An exposed strand edge poses a mixed chemical problem: its backbone offers hydrogen bonds only to a well-aligned partner, while the side chains around it range from greasy to charged. The site on this target, an HTH asnC-type domain-containing protein from Alphaproteobacteria, combines such an edge with a neighboring helix.

Target sequence: MEQDTNDIRRKRRSDHGIDDTDRKLLALLTEDSAQSYAELSKKVHLSAPAVHERVKRLKASQVISRNTVTLDGPKLGRPFLAFVHVNLTGLGERDKFVQLAEHSDVEEVHSVAGDSCLLIKVRCTDAAALEDFLARTRELGEVTTTRSYVVLNTYLERGVQAILD

Starting binder, a 70-residue minibinder: MPSNAQVILYYDKRRGPDLSFAVELAMPRVDRDGRVEEFERRSLEASEDDREAVLEFFDEAVAIAREALS

Backbone model:
Amino acid sequence: MEQDTNDIRRKRRSDHGIDDTDRKLLALLTEDSAQSYAELSKKVHLSAPAVHERVKRLKASQVISRNTVTLDGPKLGRPFLAFVHVNLTGLGERDKFVQLAEHSDVEEVHSVAGDSCLLIKVRCTDAAALEDFLARTRELGEVTTTRSYVVLNTYLERGVQAILD
Amino acid sequence: MPSNAQVILYYDKRRGPDLSFAVELAMPRVDRDGRVEEFERRSLEASEDDREAVLEFFDEAVAIAREALS
Repeated sequence: MEQDTNDIRRKRRSDHGIDDTDRKLLALLTEDSAQSYAELSKKVHLSAPAVHERVKRLKASQVISRNTVTLDGPKLGRPFLAFVHVNLTGLGERDKFVQLAEHSDVEEVHSVAGDSCLLIKVRCTDAAALEDFLARTRELGEVTTTRSYVVLNTYLERGVQAILD
Repeated sequence: MPSNAQVILYYDKRRGPDLSFAVELAMPRVDRDGRVEEFERRSLEASEDDREAVLEFFDEAVAIAREALS
């Protein structure tokens, strides 16, 4: 029976080396990473050592890319959230993306489809801080436009999910 | 499906230094059935030298839009 179970899991792992049990473990860890292997093992019906070995492999393969915490922006004095669309001339220089990402108010920087466009997620103290960031962005040069969309309310904010529907 | 209020701070270098900034507040006006009929718009266009006025209107627009969501 053990070999048949292992053969089934090996077949499912061919989909990126991640089987359904791996996805359940990842889902549990993204909800609460402080759970012990003993707690996790009960939920996925495996031994604690088997859970430990799977988590170790998921870390080694970089499916679990790093261990972090999530933070509450308003409680840390960053209640102002905006999405900024930036048009640049001569976009394509990697150093400009790096400089934008160095600002502590920047949470995400994306190059989006279209004519030299960036989409930037900025979380800061207030409108003045947002405009300070935008002014700094313009000083990097080559900015033709920005459009800053203020988030009035956040209904859902979460990271990558492990379960595929 | 909420209010659909919008607050946008624009910068557009192509409009020249006297009109490079704009702040737009768009508030929905709803009909008797609660459907959005149109948006009532308020805006300020300003130069780069008018940072204080831009930020003051921007702060006001955000406050108005957030109050309407409750």

All structures and binding changes here are computed from modelled interfaces, and none is measured.

The binder lays its first strand along target residues T144 to V150, and its helix against target F80, L152 and the helix around A127. Each step alters the parent sequence, meaning the best design so far. Changes always refer to binder residues.

## Step 1: V7I

The short version for V7I: likely worse binding. Binder V7, in the first strand, both touches target V150 and hydrogen-bonds to its backbone. Isoleucine keeps the touch but loses the bond, and the binder helix loses contacts with target V150 and V151. The extra carbon may crowd this junction. The parent sequence stays.

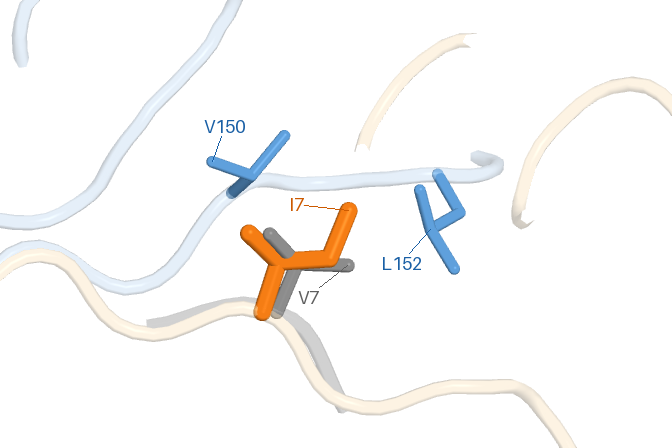
V7I beside target V150 and L152, with the old side chain gray, the new one orange and target residues blue. Each close-up shows one of several predicted models, with close polar atoms joined by dashes; only those that persist from model to model count as bonds in the text.

## Step 2: P28T

Here P28T is examined. Predicted binding is enhanced by it. Neither residue at this second-strand position holds on to the target, so contacts do not explain the gain. Threonine restores a backbone NH and generally suits strands better than proline, which may steady the fold. P28T is carried forward.

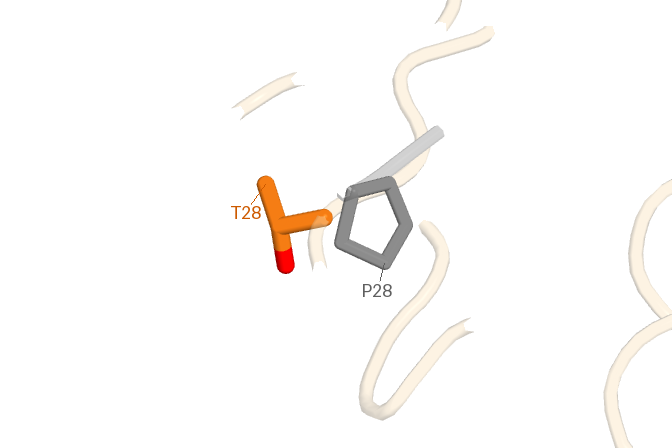
P28T, with no target residue near enough to draw.

## Step 3: Y10G and V62I

Introduced together, Y10G and V62I are a predicted improvement for binding. In the first strand, glycine gives up the tyrosine's contact with target R147, which binder I8 now touches. In the helix, the longer I62 reaches target F80 as well as V150. Fuller hydrophobic packing is a plausible reason, but neither change is tested alone. Both join the parent sequence.

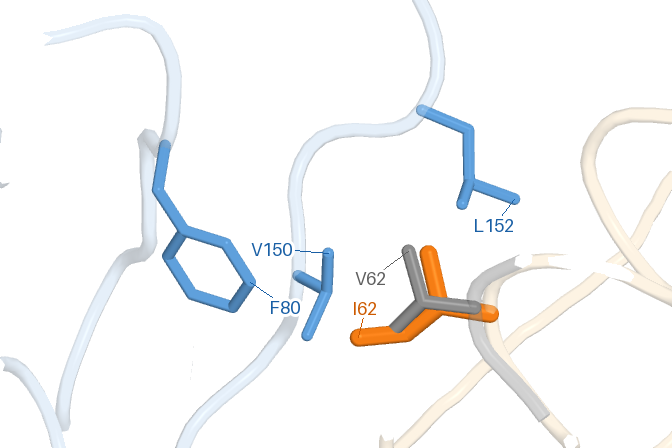
V62I with target F80, V150 and L152.

## Step 4: Q6F and V7H

The short version for Q6F with V7H: likely much worse binding. In the parent's first strand, Q6 grazes target Y149 and V7 pairs with target V150. The variant cannot be placed reliably, so its contacts are unknown. A polar ring may fit poorly against V150, though the phenylalanine could also be responsible. Neither is kept.

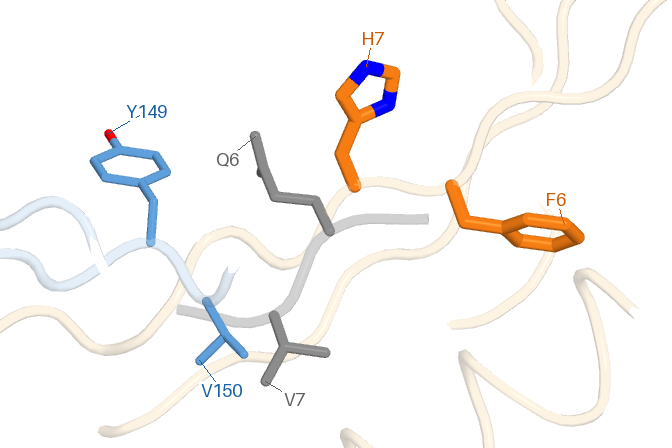
V7H and Q6F laid onto the earlier design's pose, near target Y149 and V150.

## Step 5: A5I and D12N

Here A5I and D12N are examined. Modelled binding is diminished by them. At one end of the first strand, isoleucine turns a glancing contact with target L152 into real packing. At the other, asparagine drops a negative charge but still touches target T145. These contacts do not explain the loss, and both changes are discarded.

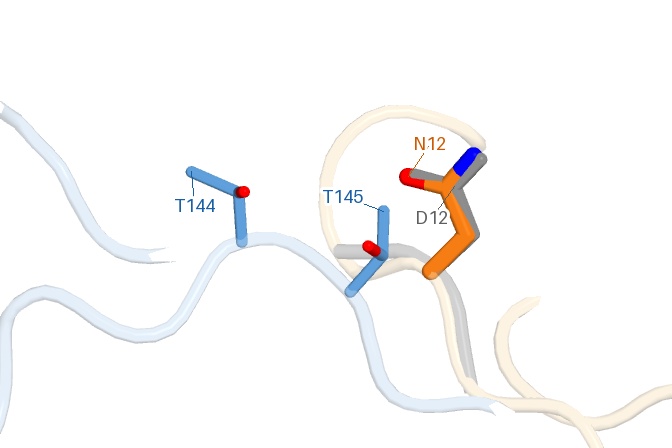
D12N with target T144 and T145.

## Step 6: F21M

Introduced into this binder, F21M is predicted to be neutral for binding. The second-strand phenylalanine rests against target E131 and R138, which methionine only brushes. Binder L9 gains target L134 and binder Y11 gains target V143 and T144, while binder R51 loses its salt bridge to target E131. The gains and losses may cancel. The parent sequence is unchanged.

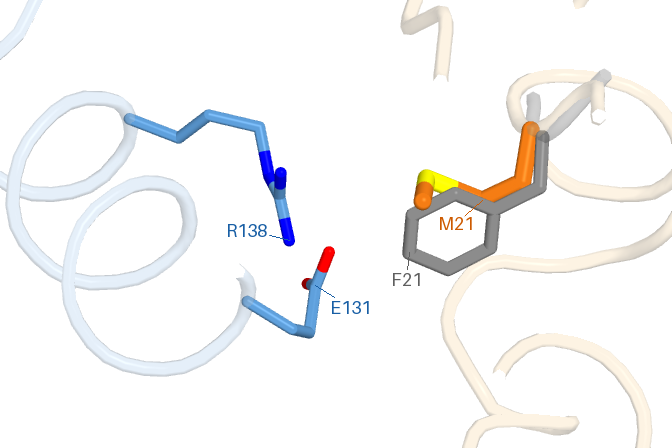
F21M with target E131 and R138.

## Step 7: I8L, R51P and L69R

The short version for I8L, R51P and L69R: likely much worse binding. In the parent, strand residue I8 lies against target R147 and Y149, while helix residues R51 and L69 meet target E131 and D132, and target L152, respectively. No trustworthy complex emerges for the variant. Proline cannot form R51's salt bridges and may distort the helix, and arginine puts charge beside a leucine, but the blame cannot be assigned. None is kept.

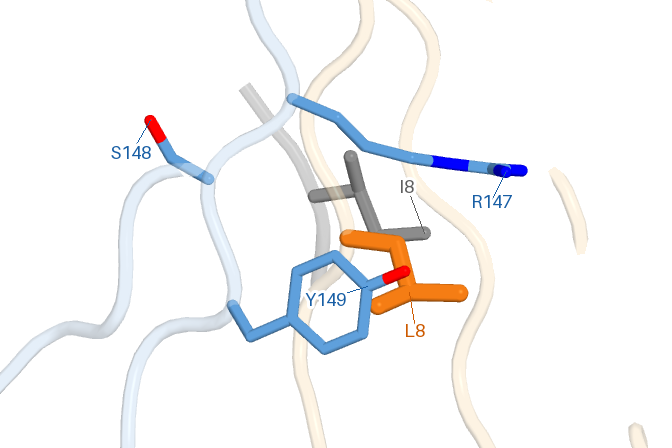
I8L with target R147, S148 and Y149.

## Step 8: M1G, F21M and F58L

Here M1G, F21M and F58L are examined. Predicted binding is enhanced by them. Position 1, at the tip of the chain, has no lasting contact either way. M21 again eases off target E131 and R138, with the same gains for binder L9 and Y11. In the helix, F58 touches target F80, A127, L130 and V150, whereas leucine keeps only A127. Binder R51 and L55 also lose contacts.

Smaller side chains may let the strand settle better against the target. However, F21M alone is neutral in the model, so the gain seems to need at least one of its companions. All three are carried forward.

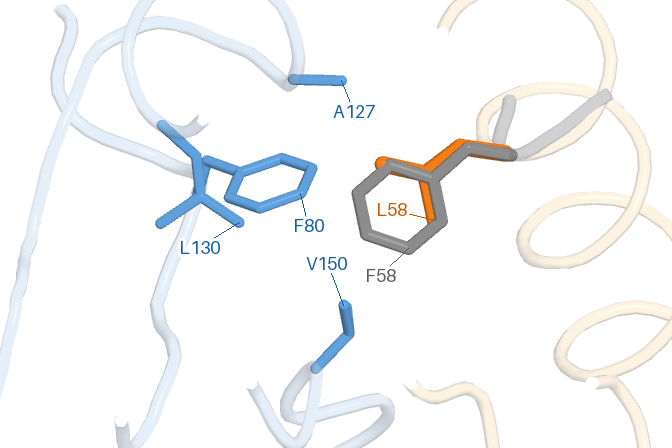
F58L with target F80, A127, L130 and V150.

## Step 9: V7T, I8T and L9R

Introduced together, V7T, I8T and L9R are a large predicted setback for binding. The parent's hydrophobic strand segment covers target V150, Y149 and L134 and bonds to the backbone of V150 and S148. The variant finds no dependable placement. Polar and charged groups probably cost too much to bury here, and the parent sequence stays.

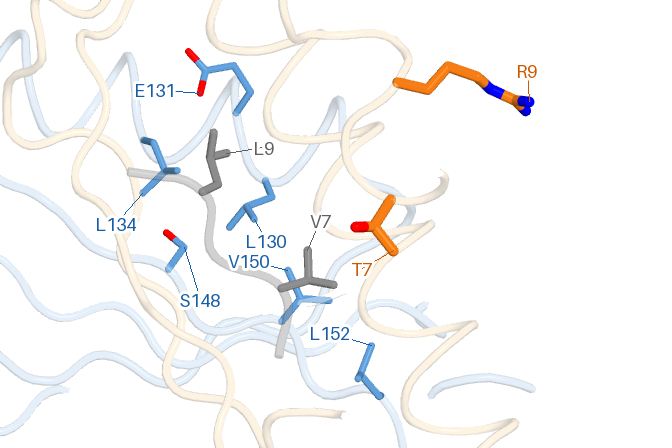
L9R and V7T laid onto the earlier design's pose, with target L130, E131, L134, S148, V150 and L152.

## Step 10: D59N

The short version for D59N: likely no change in binding. This helix position only skims target A127, whether acid or amide, so its charge seems to matter little. The change is not adopted.

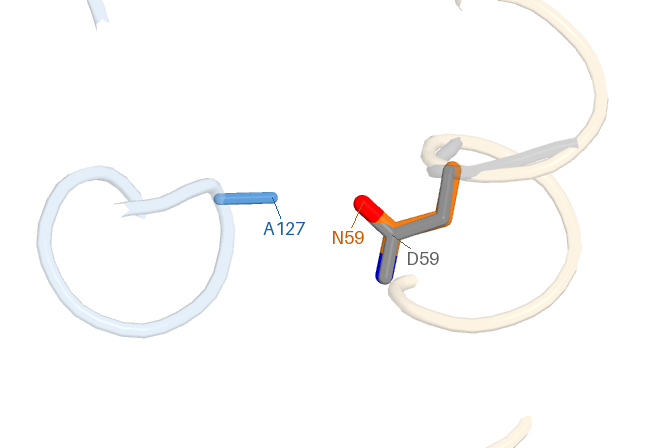
D59N with target A127.

## Step 11: R42S and E52D

Here R42S and E52D are examined. Modelled binding is essentially unaffected by them. Position 42 in the third strand and position 52 in the helix stay clear of the target before and after, which fits the result. Neither is kept.

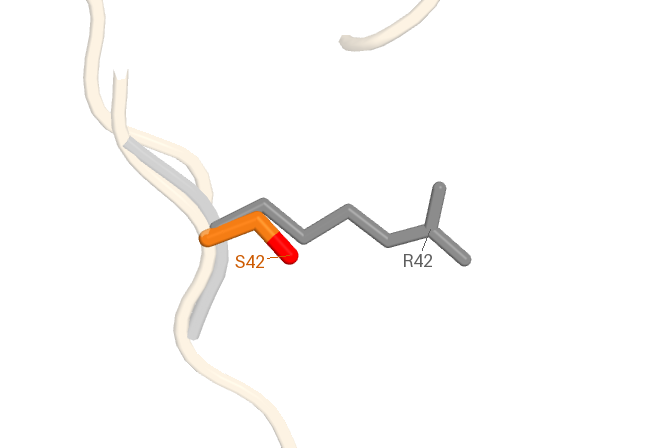
R42S, with no target residue close enough to show.

## Step 12: L44F

Introduced into this binder, L44F is a neutral change for predicted binding. Neither leucine nor the larger ring engages the target from this third-strand position, and L44 remains.

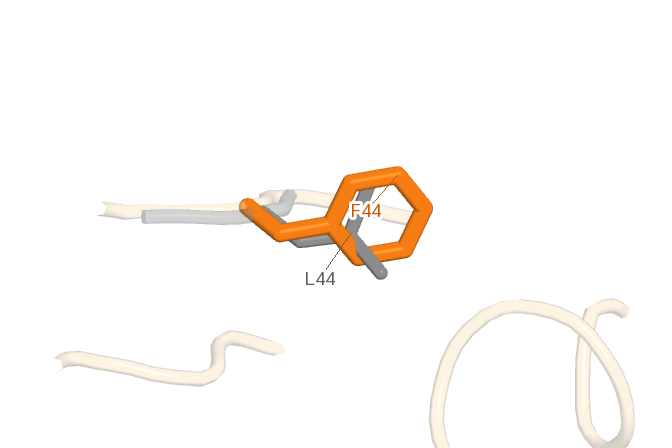
L44F, with no target residue within drawing range.

## Step 13: L9R, D12Y and R14A

The short version for L9R, D12Y and R14A: likely much worse binding. In the parent, strand residues L9 and D12 touch target L134 and T145, and loop residue R14 touches target T144. The model cannot settle on a bound arrangement for the variant. L9R is shared with step 9, making charge beside L134 a suspect, although it is never tested alone. All are dropped.

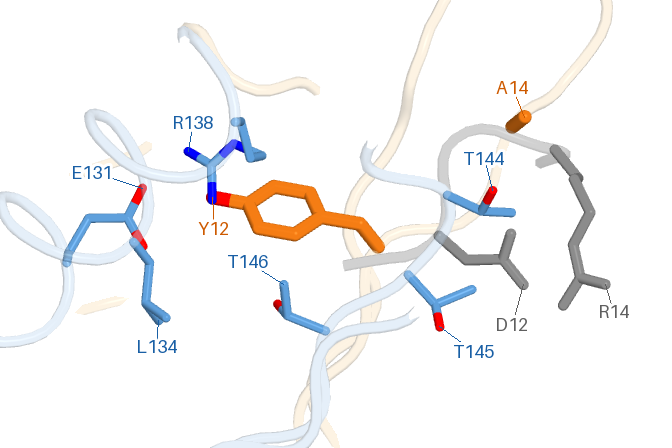
D12Y and R14A laid onto the earlier design's pose, with target E131, L134, R138, T144, T145 and T146.

## Step 14: S3A and E38S

Here S3A and E38S are examined. Computed binding is about the same with them. These positions, in the first and third strands, form no persistent target contact in either version. The parent sequence stands.

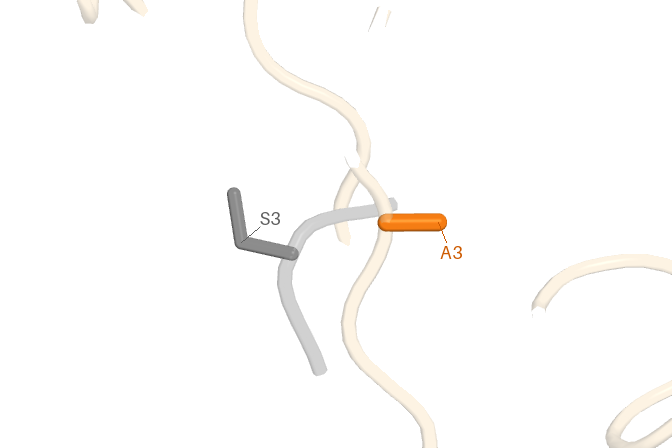
S3A, with no target residue near enough to draw.

## Step 15: D18E and S47A

Introduced together, D18E and S47A are predicted to be neutral for binding. Both are mild substitutions in loops that remain off the interface, and neither is retained.

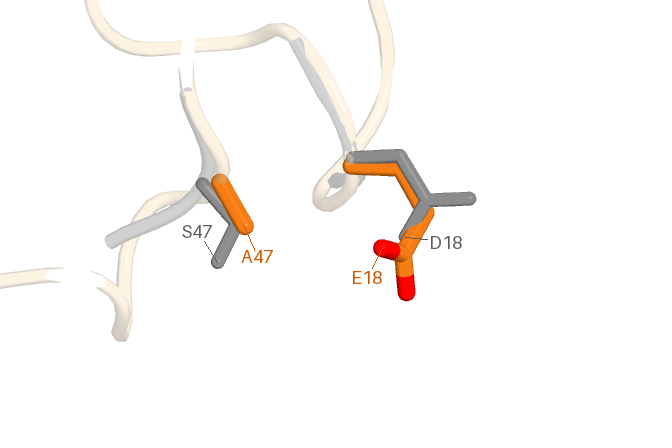
D18E and S47A, with no target residue close enough to show.

## Step 16: L9F, L55M and I62L

The short version for L9F, L55M and I62L: likely much worse binding. In the strand, F9 keeps target L134 and S148 and adds E131. In the helix, M55 trades target A128 for E131, while L62 retains F80 and V150. Binder Y11 leaves target V143, T144 and T145 for E131 and L134. Added bulk may displace the tyrosine from the strand edge, but no single change is isolated. None is kept.

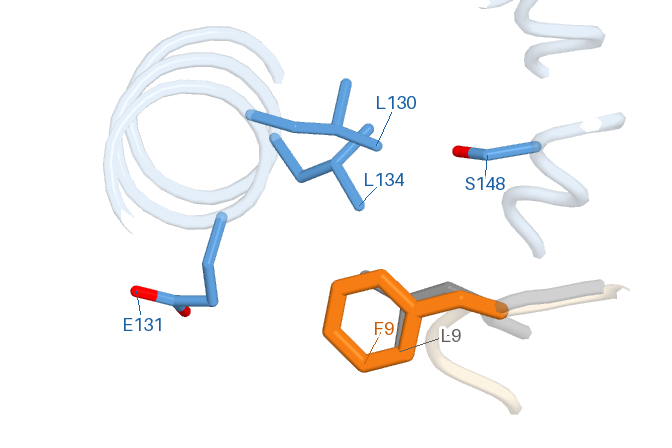
L9F with target L130, E131, L134 and S148.

## Step 17: K13Y

Here K13Y is examined. Predicted binding is greatly diminished by it. In the loop after the first strand, tyrosine keeps the lysine's packing and backbone bond with target T144 and adds R138 and V143. Binder Y11 loses those same residues and turns toward target E131 and L134. The new ring appears to compete for Y11's place, an echo of step 16. K13 stays.

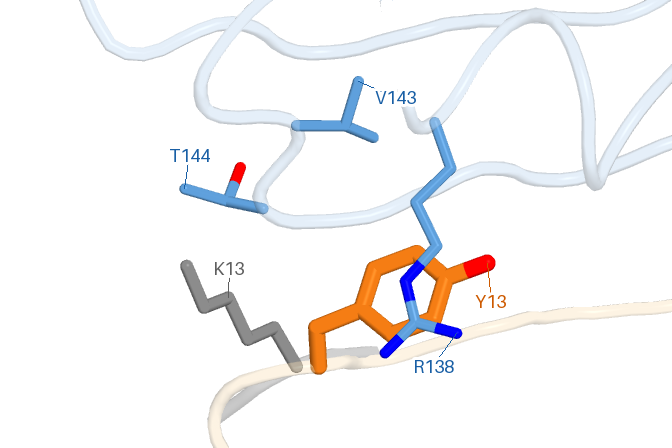
K13Y with target R138, V143 and T144.

## Step 18: Y11H and D59S

Introduced together, Y11H and D59S are a predicted setback for binding. In the strand, histidine keeps target R138 and the backbone bond to T146 but loses V143, T144 and T145. In the helix, S59 skims target A127 just as aspartate does. Since position 59 tolerates asparagine, the smaller ring at 11 is the likelier cause, though unproven. Both are set aside.

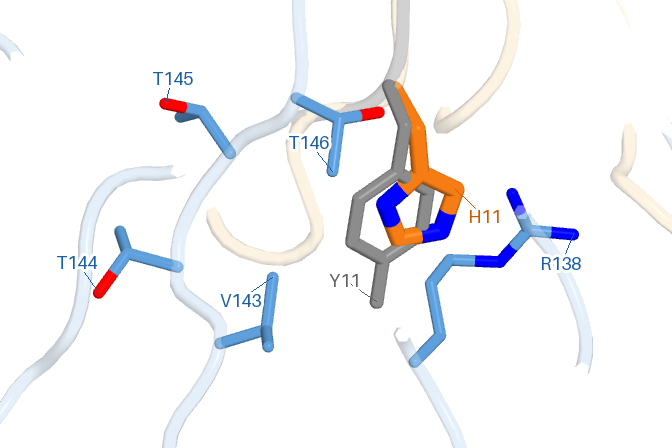
Y11H with target R138, V143, T144, T145 and T146.

## Step 19: A5L, V7I and R66V

The short version for A5L, V7I and R66V: likely much worse binding. In the strand, L5 gains a firmer contact with target L152, and I7 this time preserves the backbone bond to V150. In the helix, valine loses R66's packing against target L152 and its hydrogen bonds to the V151 and L152 backbone. That loss probably matters, though V7I is also unfavorable alone. The parent sequence stays.

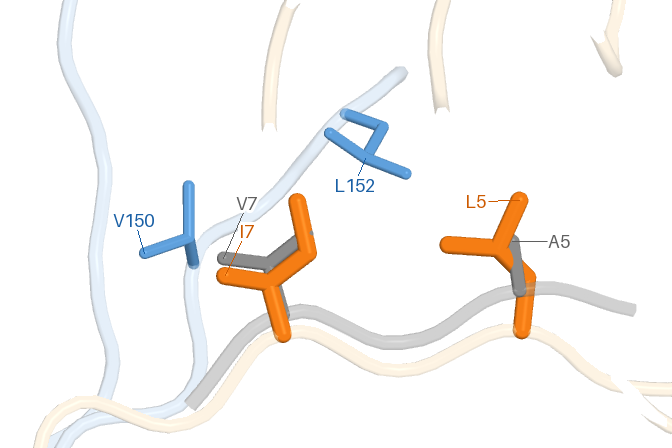
V7I and A5L with target V150 and L152.

## What this target wants

The best design comes from step 8 and carries M1G, Y10G, F21M, P28T, F58L and V62I. Its interface is modelled with confidence, and it is predicted to bind far better than the starting binder.

Final sequence: GPSNAQVILGYDKRRGPDLSMAVELAMTRVDRDGRVEEFERRSLEASEDDREAVLEFLDEAIAIAREALS

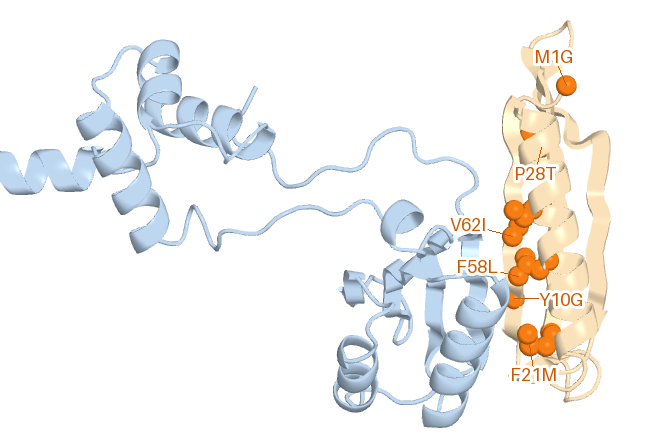
The whole final complex, with the target pale blue, the binder pale orange and side chains that differ from the start as orange spheres.

The predictions favor a binder strand whose residues 7, 9, 11 and 13 pair with the backbone of target V150, S148, T146 and T144. They favor valine at 7, moderate hydrophobic side chains at 8 and 9, and tyrosine at 11 lying across target R138 and V143 to T145, with a slender lysine at 13 leaving it room.

On the binder helix, the favored design has aliphatic L55, L58, I62 and L69 covering target A127, A128, F80, V150 and L152, and R66 bonding to the target backbone. Binder R51 and loop residue E48 supply opposite charges to target D132 and R138. Away from the interface, threonine is preferred to proline at 28, while most other changes make little difference.

The predictions argue against polar or charged residues at 7 to 9, extra bulk at 5, 7, 9 or 13, and removing R51 or R66, though much of this evidence comes from combined changes. Added contacts are no guarantee of better predicted binding, especially when they pull Y11 off the target's strand edge.